User: The target is DNA polymerase III subunit beta from bacteria, perhaps one domain of it. The binder is an antibody Fv, numbered sequentially along each chain, with H: for heavy and L: for light. Here are the sequences.
Target: MGLIIESTENKKILITGTDIELQTLYGRVEFAARANGKTLEIALSTFASLEAFEAKASVITTSVPMGNLNVELEAGQAQDLDNSLMYMKAALEQEGYSVIIEE
Starting VH and VL: VH: EVQLVESGGVVVQPGGSLRLSCAASGFAFSFYSMSWVRQAPGKGLEWVSLIQPVGGTTYYADSVKGRFTISRDNSKNSLYLQMSSLRAEDTALYYCASQIPNPFTSMGFAMAVWGKGTTVTVSS VL: DIQMTQSPSSLSASVGDRVTITCQASQVIYDELNWYQQKPGKAPKLLIYDATKLHTGVPSRFSGSGSGTDFTFTISSLQPEDIATYYCQQSDDSPWTFGPGTKVDIK

Here is the predicted structure of the unmutated complex.
Amino acid sequence: MGLIIESTENKKILITGTDIELQTLYGRVEFAARANGKTLEIALSTFASLEAFEAKASVITTSVPMGNLNVELEAGQAQDLDNSLMYMKAALEQEGYSVIIEE
Amino acid sequence: EVQLVESGGVVVQPGGSLRLSCAASGFAFSFYSMSWVRQAPGKGLEWVSLIQPVGGTTYYADSVKGRFTISRDNSKNSLYLQMSSLRAEDTALYYCASQIPNPFTSMGFAMAVWGKGTTVTVSS
Amino acid sequence: DIQMTQSPSSLSASVGDRVTITCQASQVIYDELNWYQQKPGKAPKLLIYDATKLHTGVPSRFSGSGSGTDFTFTISSLQPEDIATYYCQQSDDSPWTFGPGTKVDIK
Repeated sequence: MGLIIESTENKKILITGTDIELQTLYGRVEFAARANGKTLEIALSTFASLEAFEAKASVITTSVPMGNLNVELEAGQAQDLDNSLMYMKAALEQEGYSVIIEE
Repeated sequence: EVQLVESGGVVVQPGGSLRLSCAASGFAFSFYSMSWVRQAPGKGLEWVSLIQPVGGTTYYADSVKGRFTISRDNSKNSLYLQMSSLRAEDTALYYCASQIPNPFTSMGFAMAVWGKGTTVTVSS
Repeated sequence: DIQMTQSPSSLSASVGDRVTITCQASQVIYDELNWYQQKPGKAPKLLIYDATKLHTGVPSRFSGSGSGTDFTFTISSLQPEDIATYYCQQSDDSPWTFGPGTKVDIK
């Protein structure tokens, strides 16, 4: 499962060091569950497309940050992939991107 | 080479305002959480504030909440601390620090990279 | 807020001695405990994270142990360059508070 990250009118996706615009990126998240049961670390890796990821292509560096989130979870939230995708989607949307969780 | 360089520390009067800056280089700044940590003369370390790399979520120590604002500009690889309603007890050396998590090495909120600090003096 | 204490506040030891510093949290913090070294006039340096894990490039004479509320930092054989103040810090819950520090000197 991953993220489809789309440019918007207000937020372009640019390949780092170029003027080349992409309309979409495919994002994968990795997460680390902390022993305290409430801290979730979420790392984003981005690929040119789902097809590129499946073909074992390298990550692509763009204006979309591949940043880590350290999240203090709310009561009842699990330290899992579903919540990791939801938090990363929300963070990327706050940056101005459109994001769809890919099934 | 990874570097964090703080600037903007000066002498200010109580009740005044000041903005600190931290310039980052040698790493992908936009990927990492950034913190401010301060140390009053002859005293220990005090964590002040943190900002997430994406989405802009911020955290503050109770002693500065409502008076200080952390922000970042990823296009300039820069971290900021806007300080207002300054008090004598805000006199300190202010460090910026980076939390550099690795998906294969989980460090939580540990601060692995530090600047040299910039001095703020609030004189009465 | 989680209160952190350290003991002792200062110590003096000879080169080659085993040095032990303790840190206590006011509530359970699991393994969310970091140790920093600060030499005079310098920025702090991360030594240990997750209570026991040695940060890259840190000499093996440094170690950490404990979990829950009681933590120990050990220098197995004190060296002259280890003169510094050592801080614990909890990273379980914001605000991520530091201990008051332990000053280590050579006798």
How does this design sit on the target?

Expert: The beta subunit is the sliding clamp that holds the polymerase on DNA. In the modelled complex, the heavy chain covers a largely greasy area: H:Phe31 rests on the target's Pro65, H:Pro53 on its Leu69 and H:Val54 on its Ala91. H:Tyr59 lies against the target's Glu72, and H:Ser106 hydrogen-bonds to its Arg34 and Glu41. The light chain meets a more polar area. L:Glu32 and L:Asp50 form salt bridges with the target's Arg34, L:Asp92 pairs with Lys38 and hydrogen-bonds to Asn36, and L:Tyr30 lies on Ala35 and Asn36. L:Trp96 stacks against Glu72, while L:Asp93 sits near that same acid, like charge by like charge. These poses and outcomes are all computed, not measured, so an experiment could disagree with them.

User: Trial 1 is H:M107Q, in the third heavy-chain loop, CDR-H3. What is predicted?

Expert: Predicted binding is about the same, so the starting design remains the running best. H:Met107 only grazes the target's Arg34 and Glu41, and H:Gln107 does no more. L:Glu32 gains a contact with the target's Asn36. Probably a side chain this lightly engaged has little to lose or win.

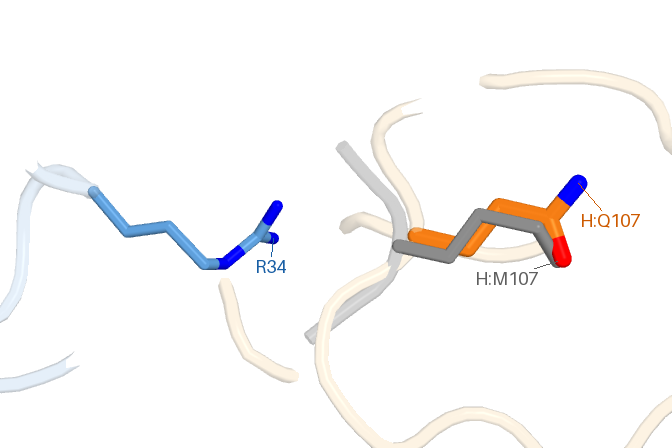
Close-up of H:M107Q by the target's Arg34, with the old side chain in gray, the new one in orange and the target in blue. Only one of the repeated predictions is pictured each time, with dashes for its possible hydrogen bonds; only those that persist from model to model count as bonds in the text.

User: Trial 2 goes to CDR-H2 with H:V54M, again on the starting design. How does it fare?

Expert: The swap is expected to reduce affinity, and it is not kept. H:Val54 rests on the target's Ala91; H:Met54 reaches both Ala90 and Ala91. More contact comes with weaker predicted binding, so the contacts alone don't explain the result. One possibility is that the longer, floppier methionine pays a price for being held still.

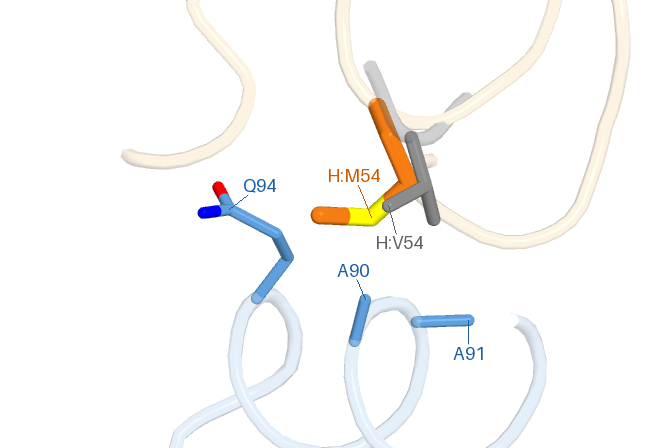
Close-up of H:V54M with the target's Ala90, Ala91 and Gln94.

User: Trial 3 is L:W96Y, in CDR-L3. Does one aromatic replace another here?

Expert: It does, with no real change in predicted affinity, and the running best stays as it was. L:Trp96 stacks against the target's Glu72, whereas L:Tyr96 hydrogen-bonds to it. The likely reading is an even trade: less aromatic surface, but a polar group facing an acid.

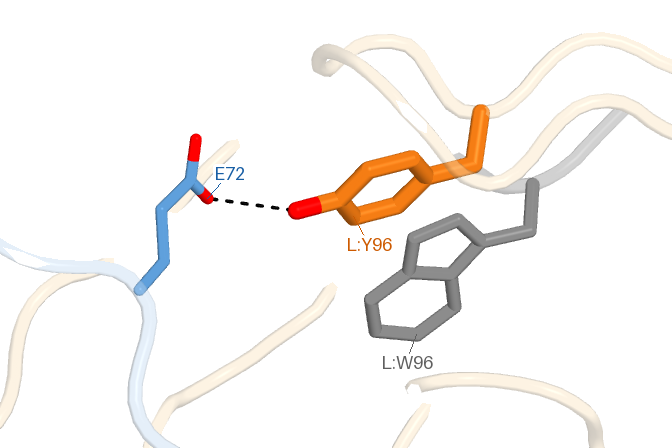
Close-up of L:W96Y with the target's Glu72.

User: Trial 4 makes three swaps together: H:S30Y in CDR-H1, and L:Y30H and L:E32D in CDR-L1. What happens?

Expert: Predicted binding is stronger, and all three swaps carry forward into a new running best. H:Ser30 has no steady contact with the target, while H:Tyr30 lies on its Pro65 and Glu95. L:His30 keeps Tyr30's place on Ala35 and Asn36, and L:Asp32 keeps the salt bridge with Arg34.

Around them, H:Phe31 adds contacts with the target's Asn68 and Leu69, and the backbone of H:Gly55 hydrogen-bonds to Gln94. H:Ser106 loses its bond to Arg34, and L:Asp92 its bond to Asn36. The new aromatic contact at H:30 may well help, but the trial can't divide the credit among three swaps.

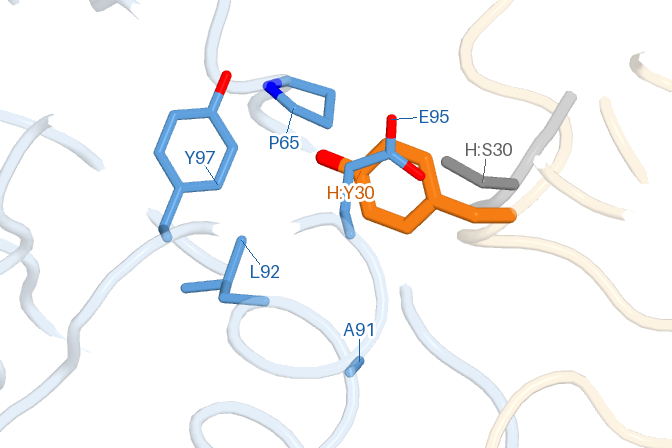
Close-up of H:S30Y with the target's Pro65, Ala91, Leu92, Glu95 and Tyr97.

User: Trial 5 puts H:Q52G, in CDR-H2, on that new running best. What does removing the side chain do?

Expert: It is expected to reduce affinity greatly, so H:Gln52 stays. That glutamine lies against the target's Glu72 and its side chain hydrogen-bonds to the backbone there. With H:Gly52, the model no longer places the binder reliably. Glycine has no side chain to make that bond, which probably accounts for much of the loss.

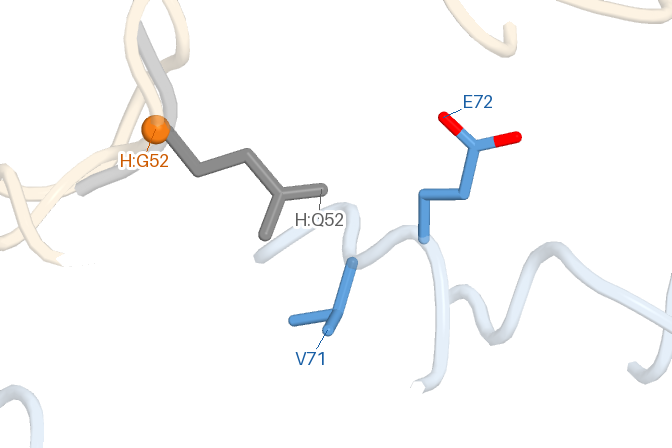
Close-up of H:Q52G with the target's Val71 and Glu72.

User: Trial 6 returns to CDR-H3 with H:S106R. How does a large, charged residue do there?

Expert: The swap is expected to enhance affinity, and H:Arg106 joins the running best. H:Ser106 has a hydrogen bond to the target's Glu41; H:Arg106 lies along both Ala32 and Glu41. A positive side chain beside a negative one is a plausible reason for the gain, and since this is a single swap, the credit belongs to it.

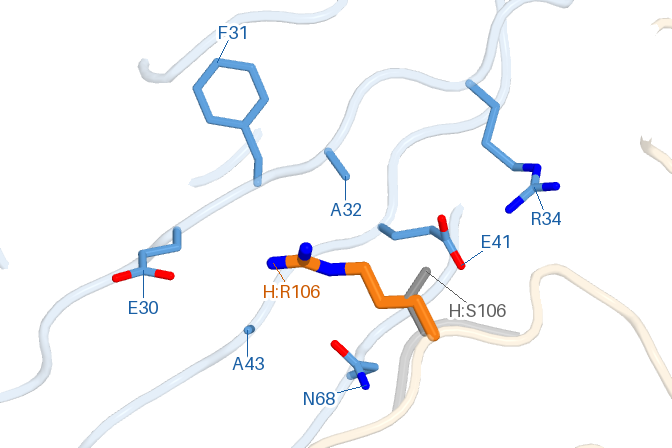
Close-up of H:S106R with the target's Glu30, Phe31, Ala32, Arg34, Glu41, Ala43 and Asn68.

User: Trial 7 is H:Y30R, replacing the tyrosine that came in with trial 4. Does a charge suit this spot?

Expert: Predicted binding is weaker, and H:Tyr30 is retained. The tyrosine touches the target's Pro65 and Glu95. H:Arg30 forms a salt bridge with Glu95 but leaves Pro65. Elsewhere, H:Phe31 reaches Leu92, H:Tyr59 hydrogen-bonds to Glu72 and the backbone of H:Asn102 to Asn68, but the backbones of H:Pro53 and H:Gly55 both let go of Gln94. It seems the charge pair doesn't repay the lost aromatic contact.

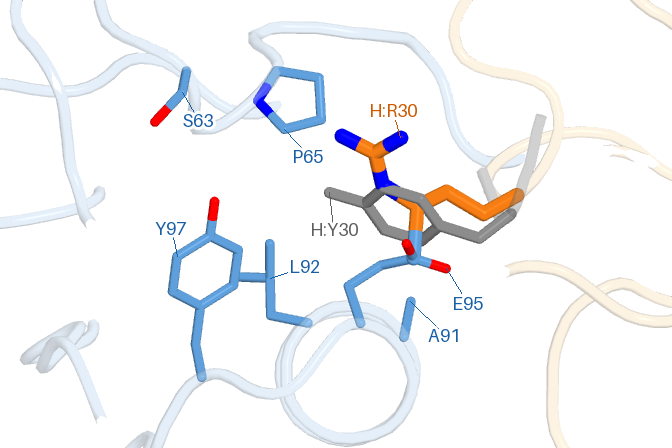
Close-up of H:Y30R with the target's Ser63, Pro65, Ala91, Leu92, Glu95 and Tyr97.

User: Trial 8 combines H:Y30N with H:P101V in CDR-H3 and L:S94H in CDR-L3. What is the outcome?

Expert: The trio is expected to reduce affinity, and the running best is unchanged. H:Asn30 hydrogen-bonds to the target's Glu95 but, like arginine, gives up Pro65. H:Pro101 has no steady contact, and H:Val101 merely brushes Asn68. L:Ser94 hardly meets Glu72, while L:His94 hydrogen-bonds to it.

H:Phe31 gains Leu92 and H:Tyr59 a hydrogen bond to Glu72, but L:Trp96 comes off Glu72 and L:Asp93 moves away from it. Losing the ring at H:30 may contribute, though the swaps can't be separated.

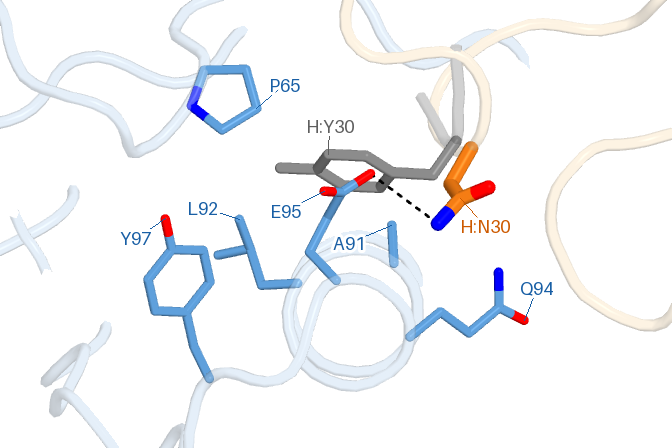
Close-up of H:Y30N with the target's Pro65, Ala91, Leu92, Gln94, Glu95 and Tyr97.

User: Trial 9 also has three swaps: H:F31I in CDR-H1, H:V54W in CDR-H2 and H:R106E in CDR-H3. How do they do?

Expert: Predicted binding is much weaker, and none is adopted. In the running best, H:Phe31 spans the target's Pro65, Gly67, Asn68, Leu69 and Met88; H:Val54 touches Leu69, Tyr87 and Ala91; and H:Arg106 lies on Ala32 and Glu41. No dependable placement survives for the variant, so its own contacts can't be read. H:Glu106 would put a negative charge near the target's Glu41, a likely problem, but the blame can't be assigned to one swap.

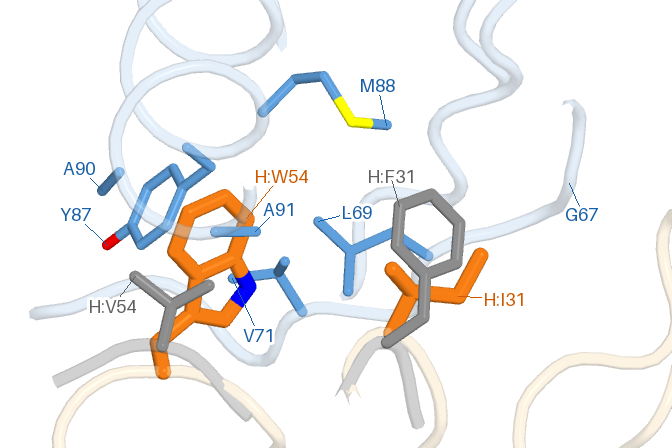
Close-up of H:V54W and H:F31I with the target's Gly67, Leu69, Val71, Tyr87, Met88, Ala90 and Ala91.

User: Trial 10 changes H:31 alone, with H:F31W. Is a larger aromatic tolerated?

Expert: Not as well as phenylalanine: the swap is expected to reduce affinity, and H:Phe31 stays. H:Trp31 keeps every one of phenylalanine's contacts and adds the target's Leu44, while H:Val54 gains Ala90. The contact list therefore doesn't explain the loss. Perhaps the bulkier ring fits less comfortably.

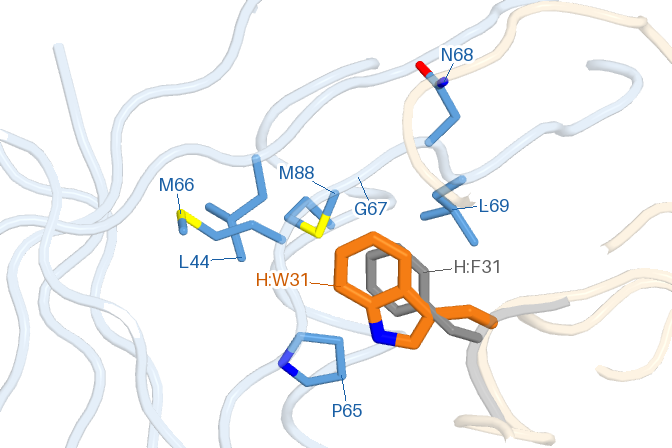
Close-up of H:F31W with the target's Leu44, Pro65, Met66, Gly67, Asn68, Leu69 and Met88.

User: Trial 11 joins H:R106P and H:F109K, both in CDR-H3, with L:D92Y in CDR-L3. What do the predictions say?

Expert: They put affinity far lower, and the running best holds. H:Arg106 lies on the target's Ala32 and Glu41, H:Phe109 covers Thr39, Asn70, Val71 and Glu72, and the backbone of L:Asp92 hydrogen-bonds to Asn36. Once all three are replaced, the binder has no reliable predicted position. Proline removes the positive charge near Glu41 and lysine removes an aromatic ring, so either could hurt; the trial doesn't say which matters most.

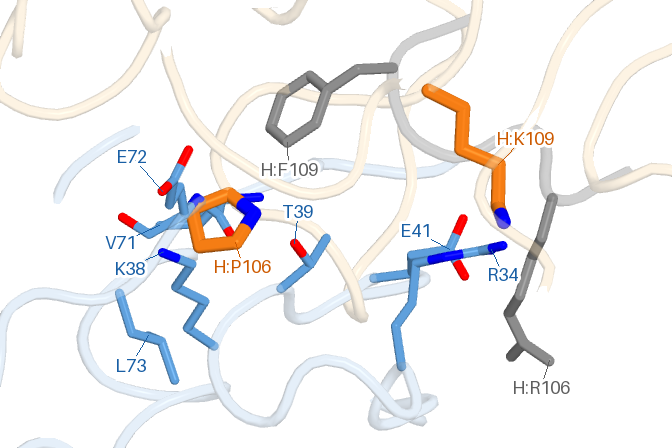
Close-up of H:R106P and H:F109K with the target's Arg34, Lys38, Thr39, Glu41, Val71, Glu72 and Leu73.

User: Trial 12 pairs H:F31I and H:R106E again, this time with L:H30I in CDR-L1. And the result?

Expert: Predicted binding is again much weaker, and nothing carries over. H:Phe31 and H:Arg106 start from the same contacts as in trial 9, and L:His30 lies on the target's Ala35 and Asn36. The model can't settle on a pose for the variant. Acid facing Glu41 is again a reasonable suspect, but isoleucine at H:31 comes along in both trials, so neither is isolated.

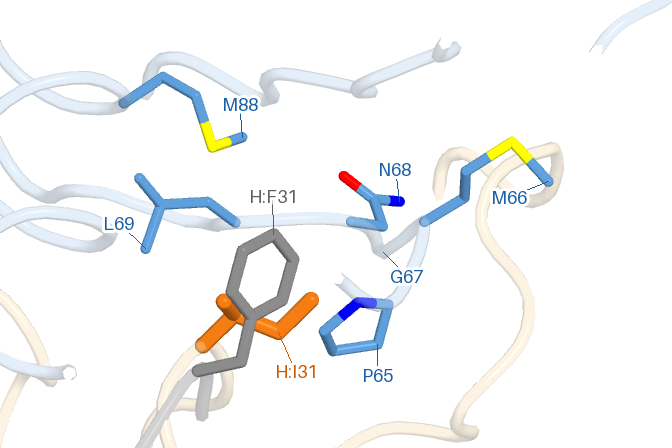
Close-up of H:F31I with the target's Pro65, Met66, Gly67, Asn68, Leu69 and Met88.

User: Trial 13 is a single swap in CDR-H3, H:G108E. What does a side chain do at that glycine?

Expert: It is expected to reduce affinity severely, so the glycine remains. The backbone of H:Gly108 hydrogen-bonds to the target's Glu41 and Asn70, and with H:Glu108 the predicted pose is no longer dependable. A bulky, negative side chain so close to Glu41 is probably unwelcome.

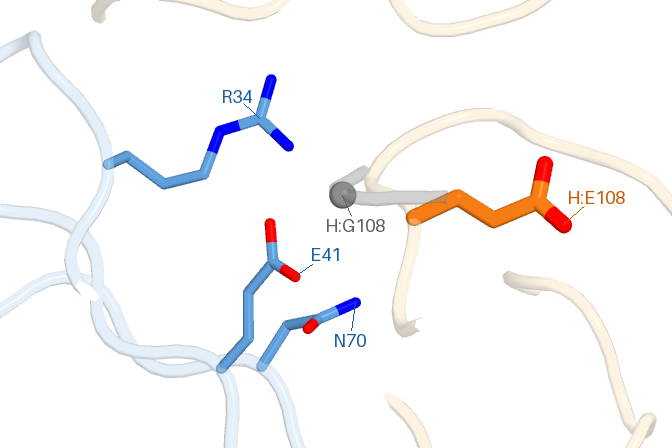
Close-up of H:G108E with the target's Arg34, Glu41 and Asn70.

User: Trial 14 is L:D31T, in CDR-L1. What follows from taking away that acid?

Expert: Predicted binding is stronger, and L:Thr31 enters the running best. L:Asp31 has a salt bridge with the target's Arg34, while L:Thr31 just skims it. In return, H:Phe104 settles on Ala43 and its backbone hydrogen-bonds to Asn68, and the backbone of H:Arg106 bonds to Arg34. Arg34 probably has acid enough from L:Asp32 and L:Asp50, which would make a third one dispensable.

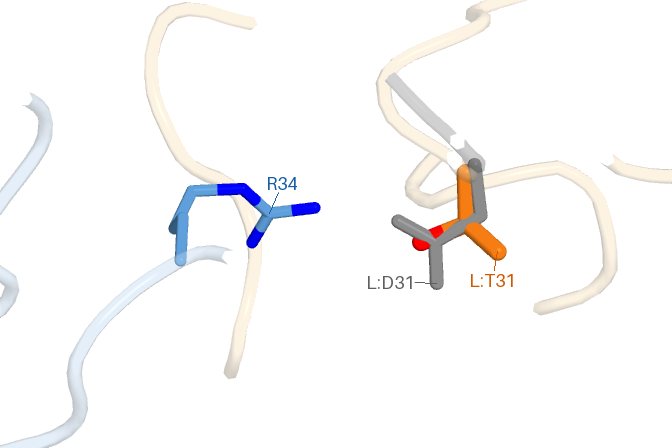
Close-up of L:D31T with the target's Arg34.

User: Trial 15 takes H:A28M in CDR-H1 with H:F104S and H:M107Y in CDR-H3. How does the set perform?

Expert: It is expected to reduce affinity by a wide margin, and the running best stands. H:Met28 stays on the target's Pro65, as H:Ala28 does. H:Ser104 keeps the backbone hydrogen bond to Asn68 but loses phenylalanine's contact with Ala43. H:Met107 barely meets Glu41, whereas the backbone of H:Tyr107 hydrogen-bonds to it. The missing ring at H:104 is the clearest loss, though it can't be singled out as the cause.

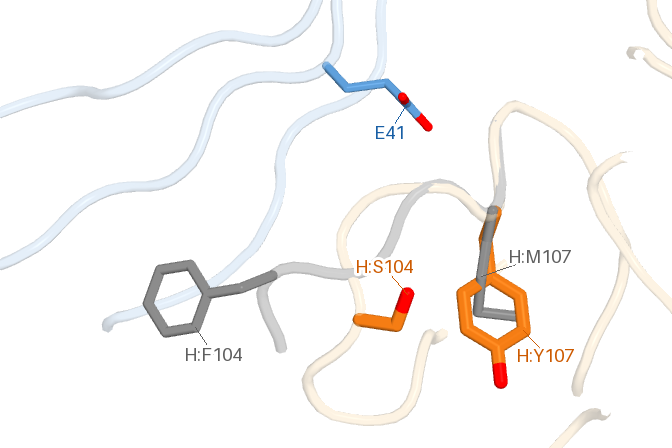
Close-up of H:F104S and H:M107Y with the target's Glu41.

User: Trial 16 groups H:S33Q in CDR-H1, H:P53L in CDR-H2 and H:P103Q in CDR-H3. What is the verdict?

Expert: Predicted binding is much weaker, and the three are dropped. H:Ser33 lightly touches the target's Asn70, and H:Gln33 has no steady contact. H:Leu53 keeps Leu69 and the backbone bond to Gln94 and adds Ala91. H:Gln103 brushes Met66, Gly67 and Asn68 just as proline does.

H:Gln99 gains a hydrogen bond to the backbone of Asn68, and the backbone of H:Met107 one to Glu41, while H:Val54 leaves Leu69. Such modest shifts don't account for so large a drop.

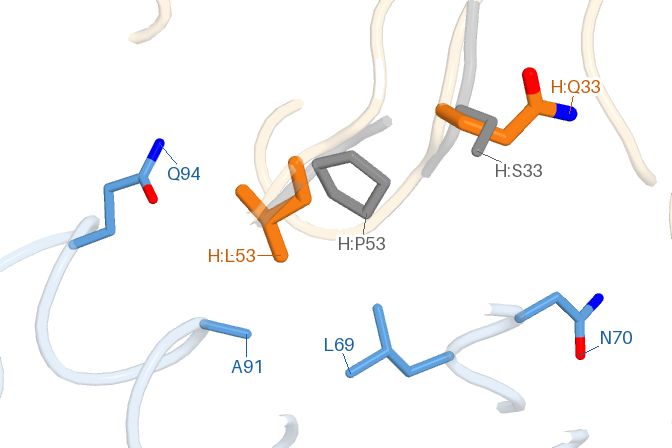
Close-up of H:P53L and H:S33Q with the target's Leu69, Asn70, Ala91 and Gln94.

User: Which design stands at the end?

Expert: The running best from trial 14. It carries H:S30Y, H:S106R, L:Y30H, L:D31T and L:E32D, and its predicted binding is far stronger than the starting design's.
Final VH and VL: VH: EVQLVESGGVVVQPGGSLRLSCAASGFAFYFYSMSWVRQAPGKGLEWVSLIQPVGGTTYYADSVKGRFTISRDNSKNSLYLQMSSLRAEDTALYYCASQIPNPFTRMGFAMAVWGKGTTVTVSS VL: DIQMTQSPSSLSASVGDRVTITCQASQVIHTDLNWYQQKPGKAPKLLIYDATKLHTGVPSRFSGSGSGTDFTFTISSLQPEDIATYYCQQSDDSPWTFGPGTKVDIK

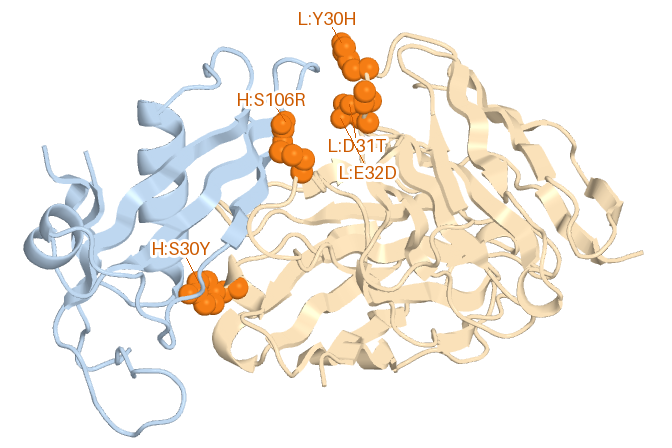
The whole final complex, with the target in pale blue, the binder in pale orange and the side chains that differ from the start as orange spheres.

User: So what does this target want from a binder?

Expert: The predictions favor a snug, greasy heavy-chain surface over the target's Pro65, Leu69, Met88 and Ala91. Phenylalanine suits H:31 better than tryptophan, and valine suits H:54 better than methionine, so extra size or contact is no guarantee. At H:30, tyrosine, touching Pro65 and Glu95, is favored over arginine.

H:52 needs glutamine's side chain to hold the backbone of Glu72; glycine fails there. H:108 should stay glycine rather than take on glutamate. At H:106, arginine suits the target's acidic Glu41, and replacing it with glutamate or proline appears only in groups that fare badly. The same doubt covers the aromatic rings at H:104 and H:109: they look worth keeping, but neither was tested alone.

From the light chain, Arg34 wants acids, supplied by L:Asp32 and L:Asp50, but not a third at L:31. L:Asp93 pairs with Lys38 in the final model, though no trial changes it. H:107 and L:96 look more forgiving, each accepting one single swap without a predicted change. Above all, avoid placing negative charge near Glu41, and don't trade a well-seated ring for a lone charge pair.